A binder for this acylphosphatase from Candidatus Cloacimonadota must recognize a surface of mixed chemistry. Aromatic and charged side chains project from two helices, while the neighboring loops, rich in glycine, proline and alanine, offer small nonpolar surfaces and exposed backbone. The problem is to cover the nonpolar parts closely while giving the polar groups partners to replace the water they lose. The binder here is a nanobody of 117 residues, and each mutant is built on, and compared with, the current lead. All structures are computed, and calculation rather than experiment decides whether a substitution helps binding, harms it or leaves it alone.

Target sequence: MRTLHIIATGIVQGVCFRYFTSYNARQFGIHGYVKNLSNGDVEIIAQGETQNLQPFLEKLKLGPPAARIDDIKIEEDPEQIEYDSFEITY

Starting nanobody: EVQLVESGGGLVQTGGSLRLSCTASGSLSDFDNMGWYRQVPGTQYELVAGIIDRKFTIYEDSVKGRFTISRDNAKNTLYLQMNSLKPEDTGMYYCAGSSFALREKSWGQGTQVTVSS

The two are predicted to dock like this:
């Protein structure tokens, strides 16, 4: 069980990215949240097993059709919060 | 590379209907994510309706209940049925798709929708 803190940069807001992320998270059993940031980036907390996180991250790197993903910064999240769902937050 | 071509735009009165079509030069079934996007000049593109993973549909709030996205792989076409059109629906409408297996994205050139008062 790992928790990743992910920042996606580029054309990532208003292009279906949060819905795309939420859908794929649920398909791979990933818990956490996705949130638009005021600077135009998207923040994702992704909690799951390594074998499920890898294919989820590959989906994020492509993104939905209108998204342009310029950068994905991934760090291990030091907080020990357990998530039992994946939510779009605001 | 697969090309997408939109059709069905035009001038329509408020309250009217249009059906947009998006035809692929290759196989539409290669796209697991597709959508319709629109742009009013001087603005960013906005999602109108999308299909994620070939089946999960989503709609922008202002079009829910009025617009319907659908996909017909046998006809190689993505549709957008637009009912109860409003002047604020005016814009250039684009079809877009992405294929995870091919790591490809494609956009059409757009079709103009103009809704008059």
């Amino acid at each position: 069980m790992r928790t990743l803190h992910i920042i996606a940069t580029g054309i990532v807001q208003g292009v279906c990215f949060r819905y795309f992320t939420s859908y794929n998270a649920r398909q791979f059993g990933i818990h956490g949240y996705v949130k638009n940031l005021s600077n135009g980036d998207v923040e994702i907390i992704a909690q799951g097993e390594t074998q499920n996180l890898q294919p989820f991250l590959e989906k994020l790197k492509l993104g939905p059709p209108a998204a342009r993903i310029d950068d994905i910064k991934i760090e291990e999240d030091p907080e020990q919060i357990e998530y039992d769902s994946f939510e779009i937050t605001y | 590379e697969v090309q997408l071509v939109e059709s069905g735009g035009g001038l329509v009165q408020t309250g009217g209907s249009l059906r947009l079509s998006c035809t692929a030069s290759g196989s539409l079934s290669d796209f697991d994510n597709m959508g319709w996007y629109r742009q009013v000049p001087g603005t960013q593109y906005e999602l109108v309706a999308g299909i994620i993973d070939r089946k999960f549909t989503i709609y922008e709030d202002s079009v829910k209940g009025r617009f319907t996205i659908s996909r017909d792989n046998a006809k190689n076409t993505l549709y957008l049925q637009m009912n109860s059109l409003k002047p604020e629906d005016t814009g250039m409408y684009y079809c877009a798709g992405s294929s995870f297996a091919l790591r490809e994205k494609s956009w059409g050139q757009g079709t103009q929708v103009t809704v008059s008062s």

Residues are numbered sequentially along each chain, not by an antibody scheme, and substitutions are always in the nanobody. At the outset, its CDR2 lies against the target's C16, Y19 and Y23, and N33 of CDR1 meets the target's F20 and P65. CDR3 runs along the target from E58 to A67, while framework residues cover the target's V15, C16 and A66.

The mutant I58V+S98L+F100Y is predicted to impair binding. In the starting nanobody, I58 rests on the target's C16 and Y19, S98 on P65, and F100 on E58, K59 and L62. The mutant cannot be placed reliably, so its new contacts are unknown and no single substitution can be blamed.

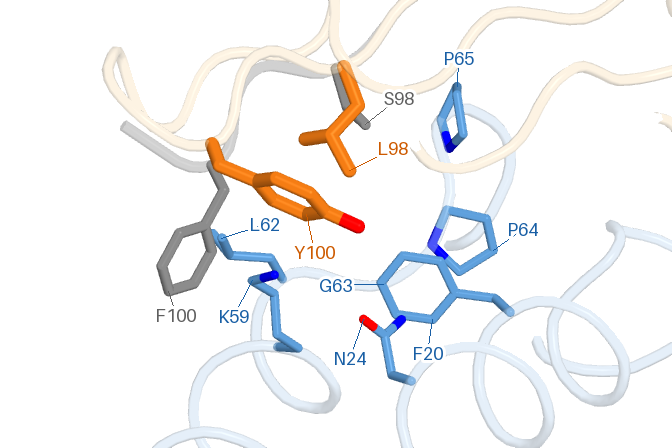
F100Y and S98L near the target's F20, K59, L62 and P65, with old side chains in gray, new ones in orange and target residues in blue. Each close-up shows one of several predicted models, with close polar atoms joined by dashes; the text counts only contacts that most of the models share.

K105I is computed to be unfavorable. The CDR3 lysine hydrogen-bonds to the backbone of the target's L62, P64 and A67 and lies against L62 and P65. Isoleucine has no side-chain donor, which probably explains the setback, although the mutant's position on the target is uncertain.

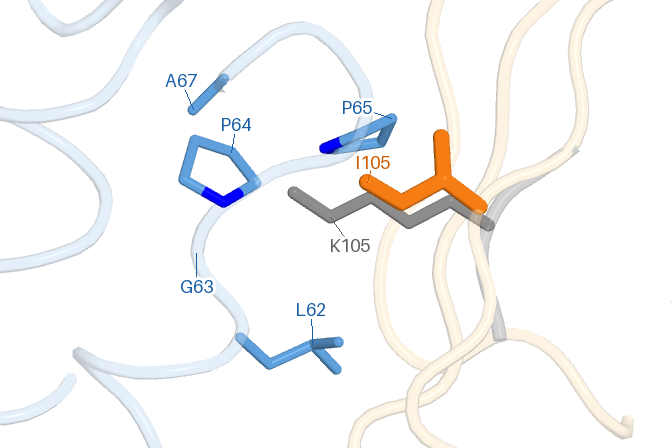
K105I, overlaid on the earlier design's pose, beside the target's L62, P64, P65 and A67.

N33F+D53Y comes out behind in the prediction. It puts aromatic rings in place of the nanobody's N33, which touches the target's F20 and P65, and D53, which hydrogen-bonds to Y23. No dependable model emerges to show whether either ring fits.

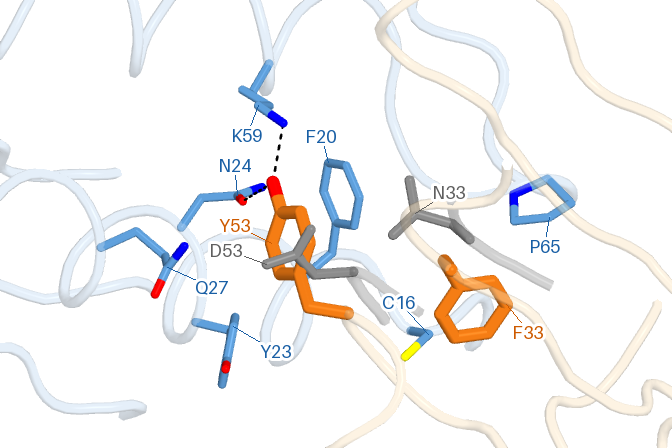
D53Y and N33F among the target's C16, F20, Y23 and P65.

K55R+I58M+S98L is expected to reduce affinity sharply. The nanobody's K55 only grazes the target's Y23, whereas I58 and S98 lie directly on the target. Again the binding mode is unresolved. S98L has now appeared in two losing mutants, but so has a replacement of I58.

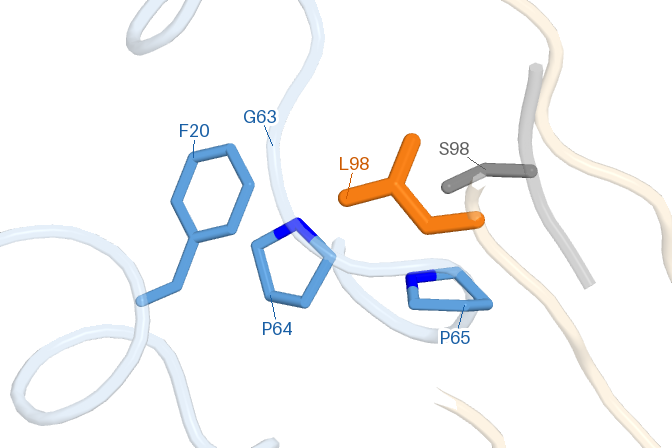
S98L next to the target's F20, G63, P64 and P65.

N33T+I58V+G97Y is predicted to improve binding. In the nanobody, T33 keeps the contact with the target's P65 but gives up F20, and V58 keeps Y19 but gives up C16. Y97 skims P65 much as glycine did, while the adjacent A96 now settles on that proline. These contacts do not clearly explain the gain, and the three substitutions are carried forward together as the current lead.

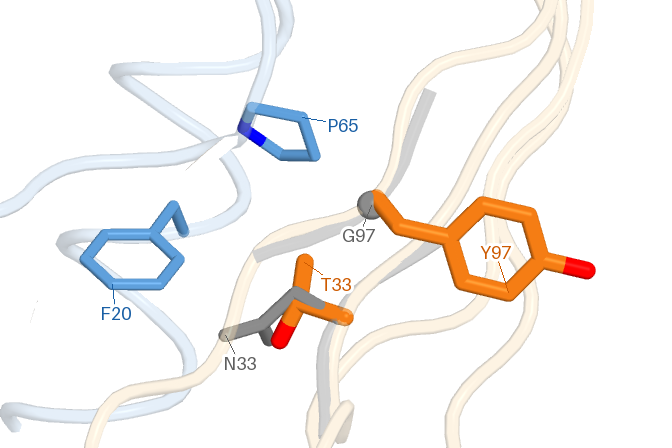
N33T and G97Y with the target's F20 and P65.

D53G+R103K is predicted to destabilize the complex. Glycine removes the hydrogen bond to the target's Y23, and lysine does not maintain the arginine's salt bridge with E58. The nanobody's D32 gains a salt bridge with the target's K59, and Y37 and S98 find new contacts, but packing on the target's V15 and F20 and a backbone hydrogen bond to G14 are lost. Either substitution, or the pair, could be responsible.

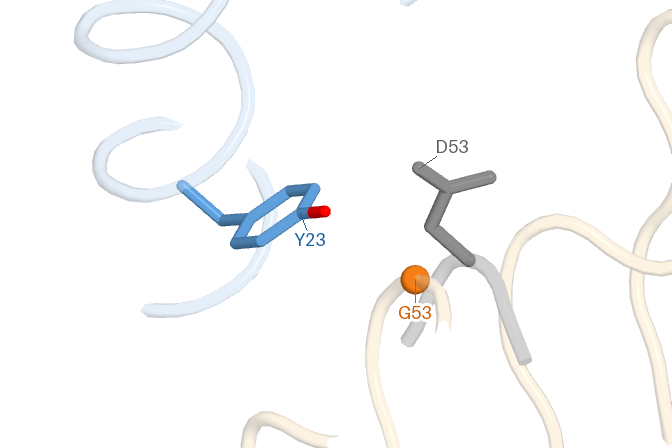
D53G beside the target's Y23.

T33F+F100Y comes out ahead in the prediction and becomes the current lead. Where threonine reached only the target's P65, F33 spans C16, F20, P64 and P65, a nonpolar patch well suited to a broad ring. Y100 leaves the target's L62 but stays on E58 and K59, and its hydroxyl hydrogen-bonds to E58. The nanobody's D32 also lies on F20 and pairs with K59. Both substitutions appeared earlier in losing combinations, a reminder that a group's outcome is no verdict on each member.

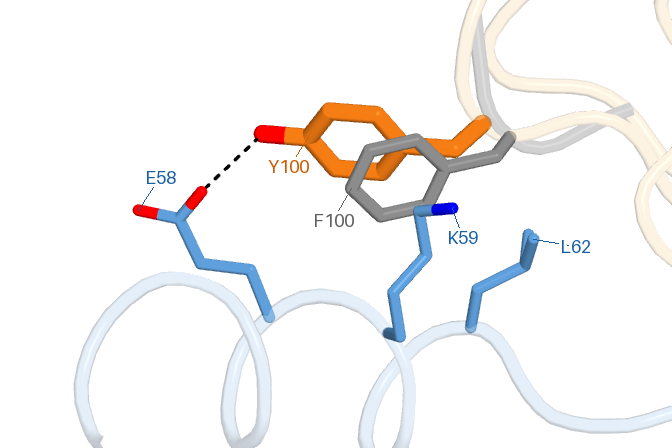
F100Y against the target's E58, K59 and L62.

Y97F is computed to be unfavorable. Either ring makes only glancing contact with the target's P65, so the hydroxyl's value is not evident at the interface. Elsewhere, the nanobody's Y100 gains L62, but F33 loses F20 and P64, and D32 loses F20. Y97 may help indirectly by holding neighboring residues in position.

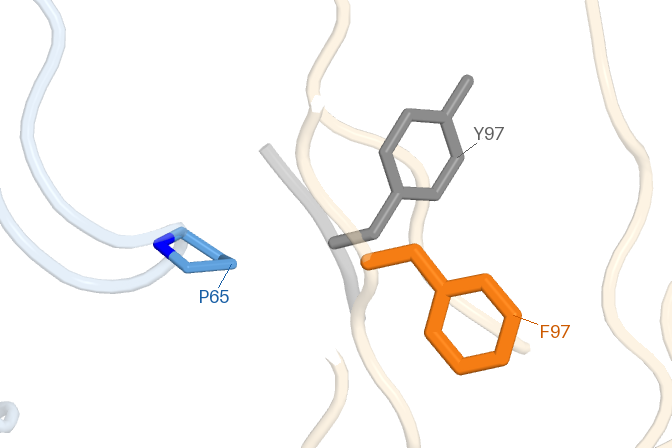
Y97F near the target's P65.

S98I is predicted to impair binding severely. In the current lead, this CDR3 serine nestles against the target's L62, P64 and P65 and hydrogen-bonds to the backbone of G63. Isoleucine keeps only P65, and the nanobody's Y100 shifts from E58 toward F20 and L62. The position appears to need a small polar side chain, which would also fit the results with S98L.

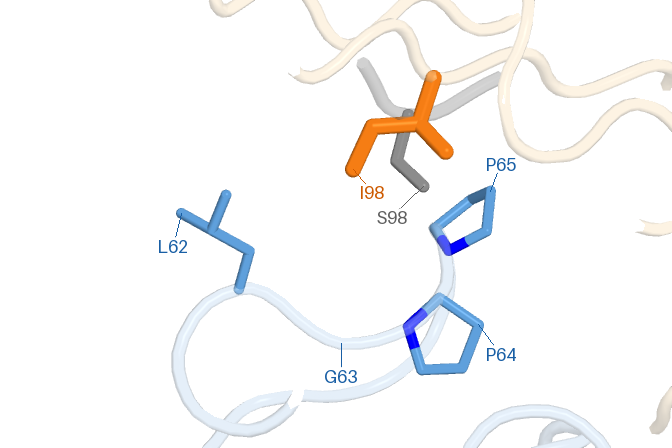
S98I beside the target's L62, G63, P64 and P65.

Y100R falls far behind in the prediction. Arginine forms a salt bridge with the target's E58 but loses the tyrosine's packing on K59. An exposed ion pair often yields little once desolvation is paid for, and the target's lysine may repel the new charge. A ring lying across both side chains seems to be worth more.

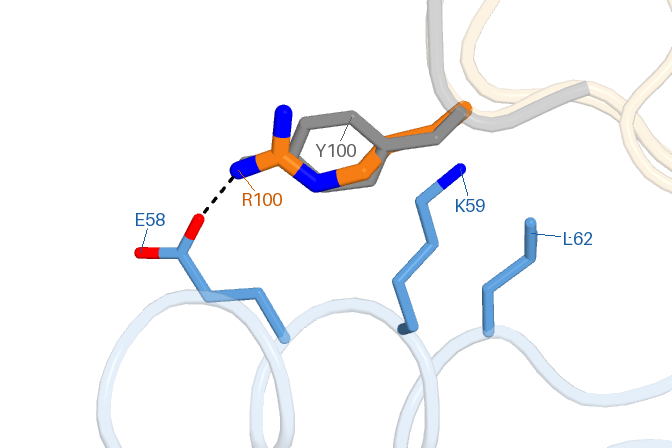
Y100R facing the target's E58, K59 and L62.

I52M+D53S+Y100F is expected to reduce affinity. M52 covers the target's Y19, F20 and Y23 as isoleucine did. S53 still touches Y23 and F100 still lies on E58 and K59, but the hydrogen bonds to Y23 and E58 are gone. Those losses and methionine's greater flexibility are possible causes that this mutant cannot separate.

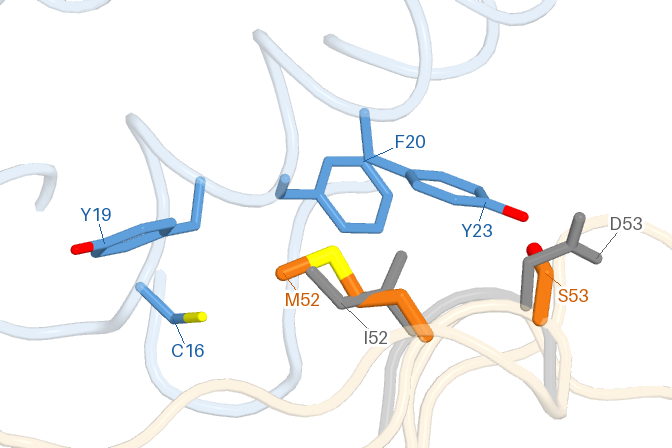
I52M and D53S among the target's C16, Y19, F20 and Y23.

I52V is computed to be strongly unfavorable. Shorter by one carbon, valine retains the target's Y23 but no longer reaches Y19 or F20, and the nanobody's F33 also loses F20. The full length of isoleucine is apparently needed to fill the space among these aromatic rings.

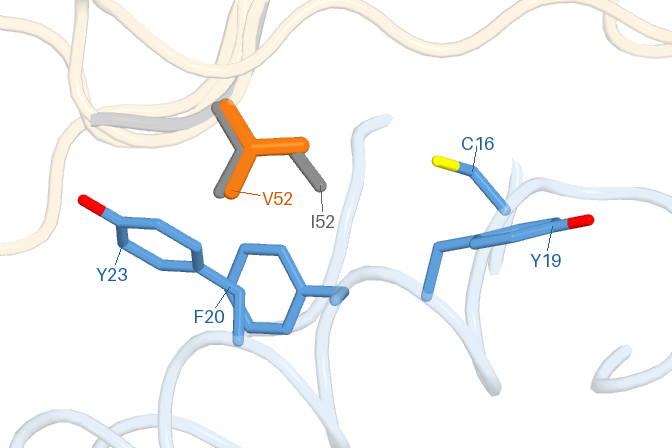
I52V with the target's C16, Y19, F20 and Y23.

F33N+S98L is predicted to destabilize the complex greatly. It removes both the ring that covers the target's C16, F20, P64 and P65 and the serine that bonds to G63. Either loss could matter, but the model is too uncertain to show what replaces these contacts.

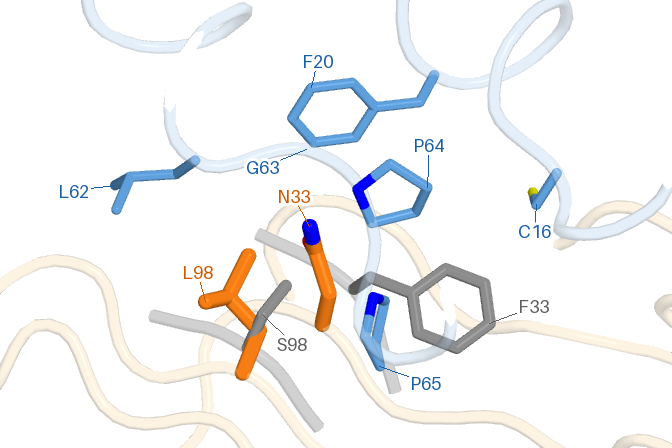
S98L and F33N near the target's C16, F20, G63, P64 and P65.

With F33V, affinity is expected to drop steeply. Valine still touches the target's F20, P64 and P65 but not C16. Although the nanobody's I52 picks up C16, its Y37 loses both packing and a backbone hydrogen bond with V15, and D32 leaves F20. This single substitution suggests that position 33 needs the size of the ring as well as its nonpolar character.

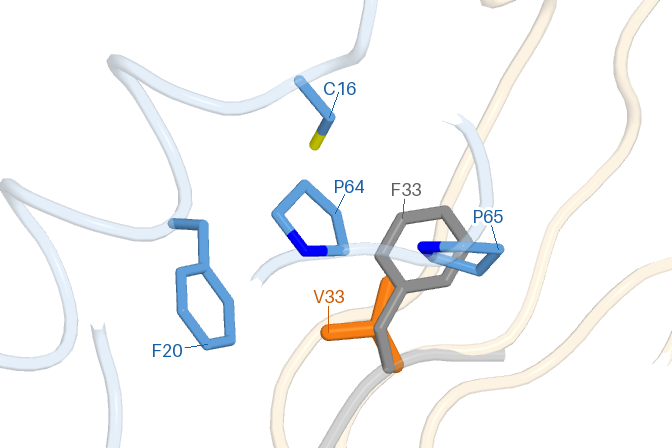
F33V against the target's C16, F20, P64 and P65.

F56V+S98W comes out far behind in the prediction, with no trustworthy pose. It shrinks the nanobody's contact with the target's Y23 and puts the largest side chain where serine fits against the G63 loop. Crowding at position 98 would agree with the other replacements there, but the effect of F56V remains unknown.

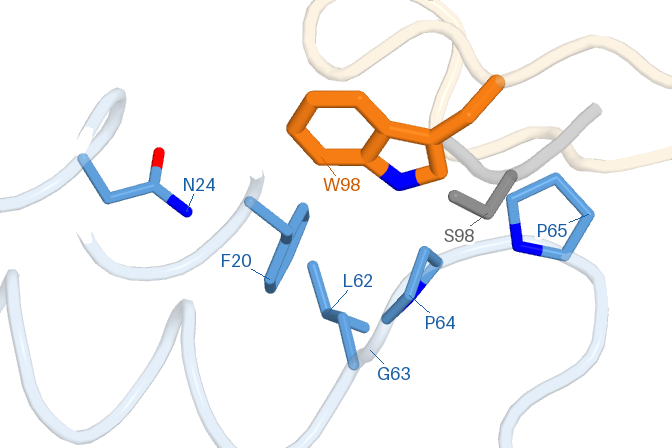
S98W near the target's F20, L62, G63, P64 and P65.

K105L is predicted to impair binding. The nanobody adopts a different pose, in which leucine touches the target's A66 and the lysine's hydrogen bonds to L62, P64 and A67 are absent. Together with K105I, this suggests that the amino group anchors CDR3 to the loop backbone in a way that hydrocarbon cannot.

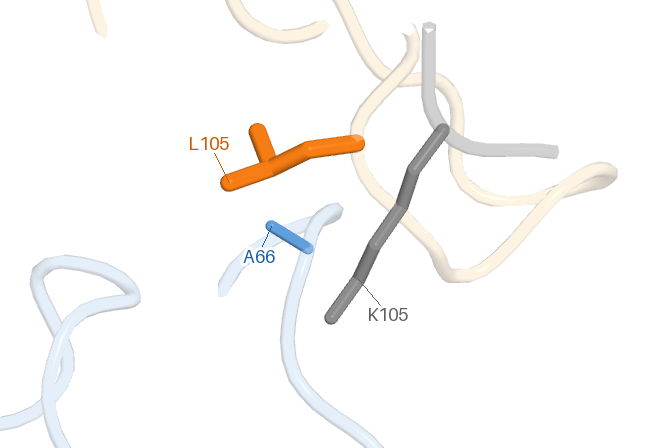
K105L beside the target's A66, with the old binder overlaid on the new pose.

D53G alone is expected to enhance affinity, and it enters the current lead. Glycine gives up the hydrogen bond to the target's Y23 and scarcely touches the ring, so contacts do not explain the gain. It may ease the CDR2 turn or avoid the cost of partly burying a carboxylate. The same substitution lost when paired with R103K, but that was before F33 and Y100 were in place.

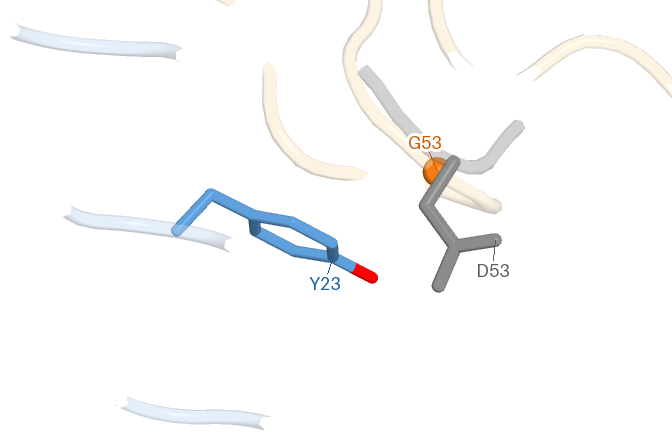
D53G next to the target's Y23.

R103K leaves predicted binding about the same and is not retained. In the current lead, the arginine no longer holds its early salt bridge with the target's E58, and lysine makes no lasting contact either. The importance of a position can evidently change as the interface around it changes.

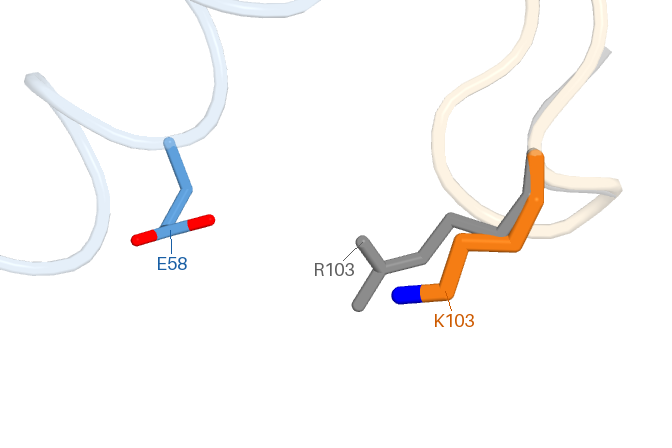
R103K near the target's E58.

D32S+A96V is computed to be highly unfavorable. The nanobody's D32 lies on the target's F20, K59 and L62 and forms a salt bridge with K59, while A96 sits against P65. Serine removes the charge and valine may crowd the proline, but without a reliable structure neither explanation can be singled out.

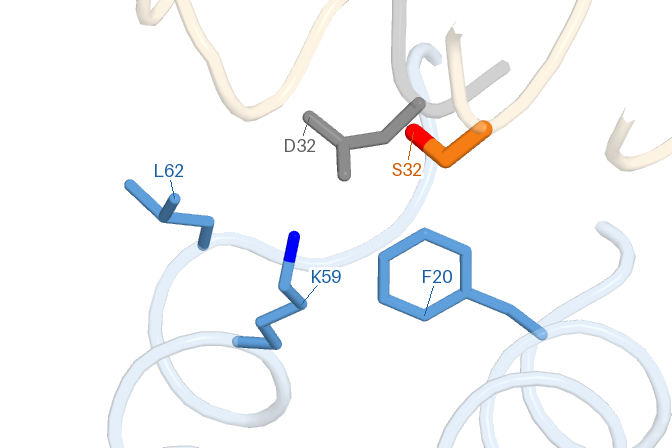
D32S among the target's F20, K59 and L62.

The best design overall differs from the start by N33F+D53G+I58V+G97Y+F100Y. It comes out far ahead of the starting nanobody in the prediction, and its interface is modelled with moderate confidence.

Final nanobody: EVQLVESGGGLVQTGGSLRLSCTASGSLSDFDFMGWYRQVPGTQYELVAGIIGRKFTVYEDSVKGRFTISRDNAKNTLYLQMNSLKPEDTGMYYCAYSSYALREKSWGQGTQVTVSS

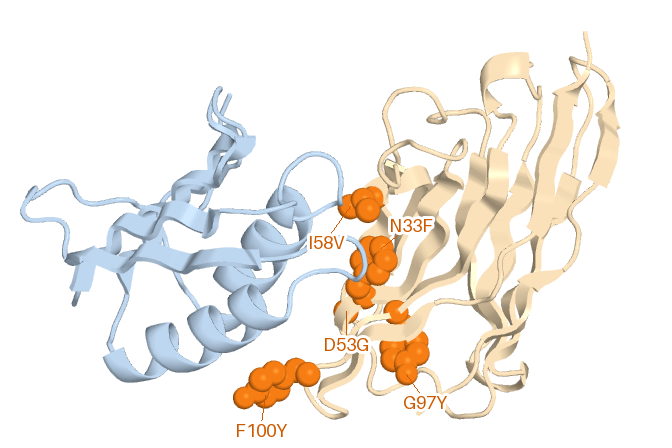
The final complex, with the target in pale blue, the nanobody in pale orange and side chains that differ from the start as orange spheres.

Against this target, the predictions favor a well-filled nonpolar center. Nanobody position 33 does best with a phenylalanine spanning the target's C16, F20, P64 and P65, and position 52 with an isoleucine among Y19, F20 and Y23. The nanobody's F56 and V58 flank this center, while framework residues Y37, Q44, L47 and W107 cover the adjoining loops, though none of these was tested alone.

Along the target's loop from L62 to A67, the predictions favor side chains that hydrogen-bond to backbone: a small serine at nanobody position 98 and a lysine at 105. Position 100 prefers an aromatic ring across the target's E58 and K59, although the tyrosine's hydrogen bond to E58 does not persist in the final model. The nanobody's D32 complements K59, and glycine at 53 and tyrosine at 97 are favored for reasons the contacts leave open. The changes to avoid, on these predictions, are shrinking residue 33 or 52 to valine, adding bulk at 98, making 105 purely nonpolar, and trading the ring at 100 for a positive charge.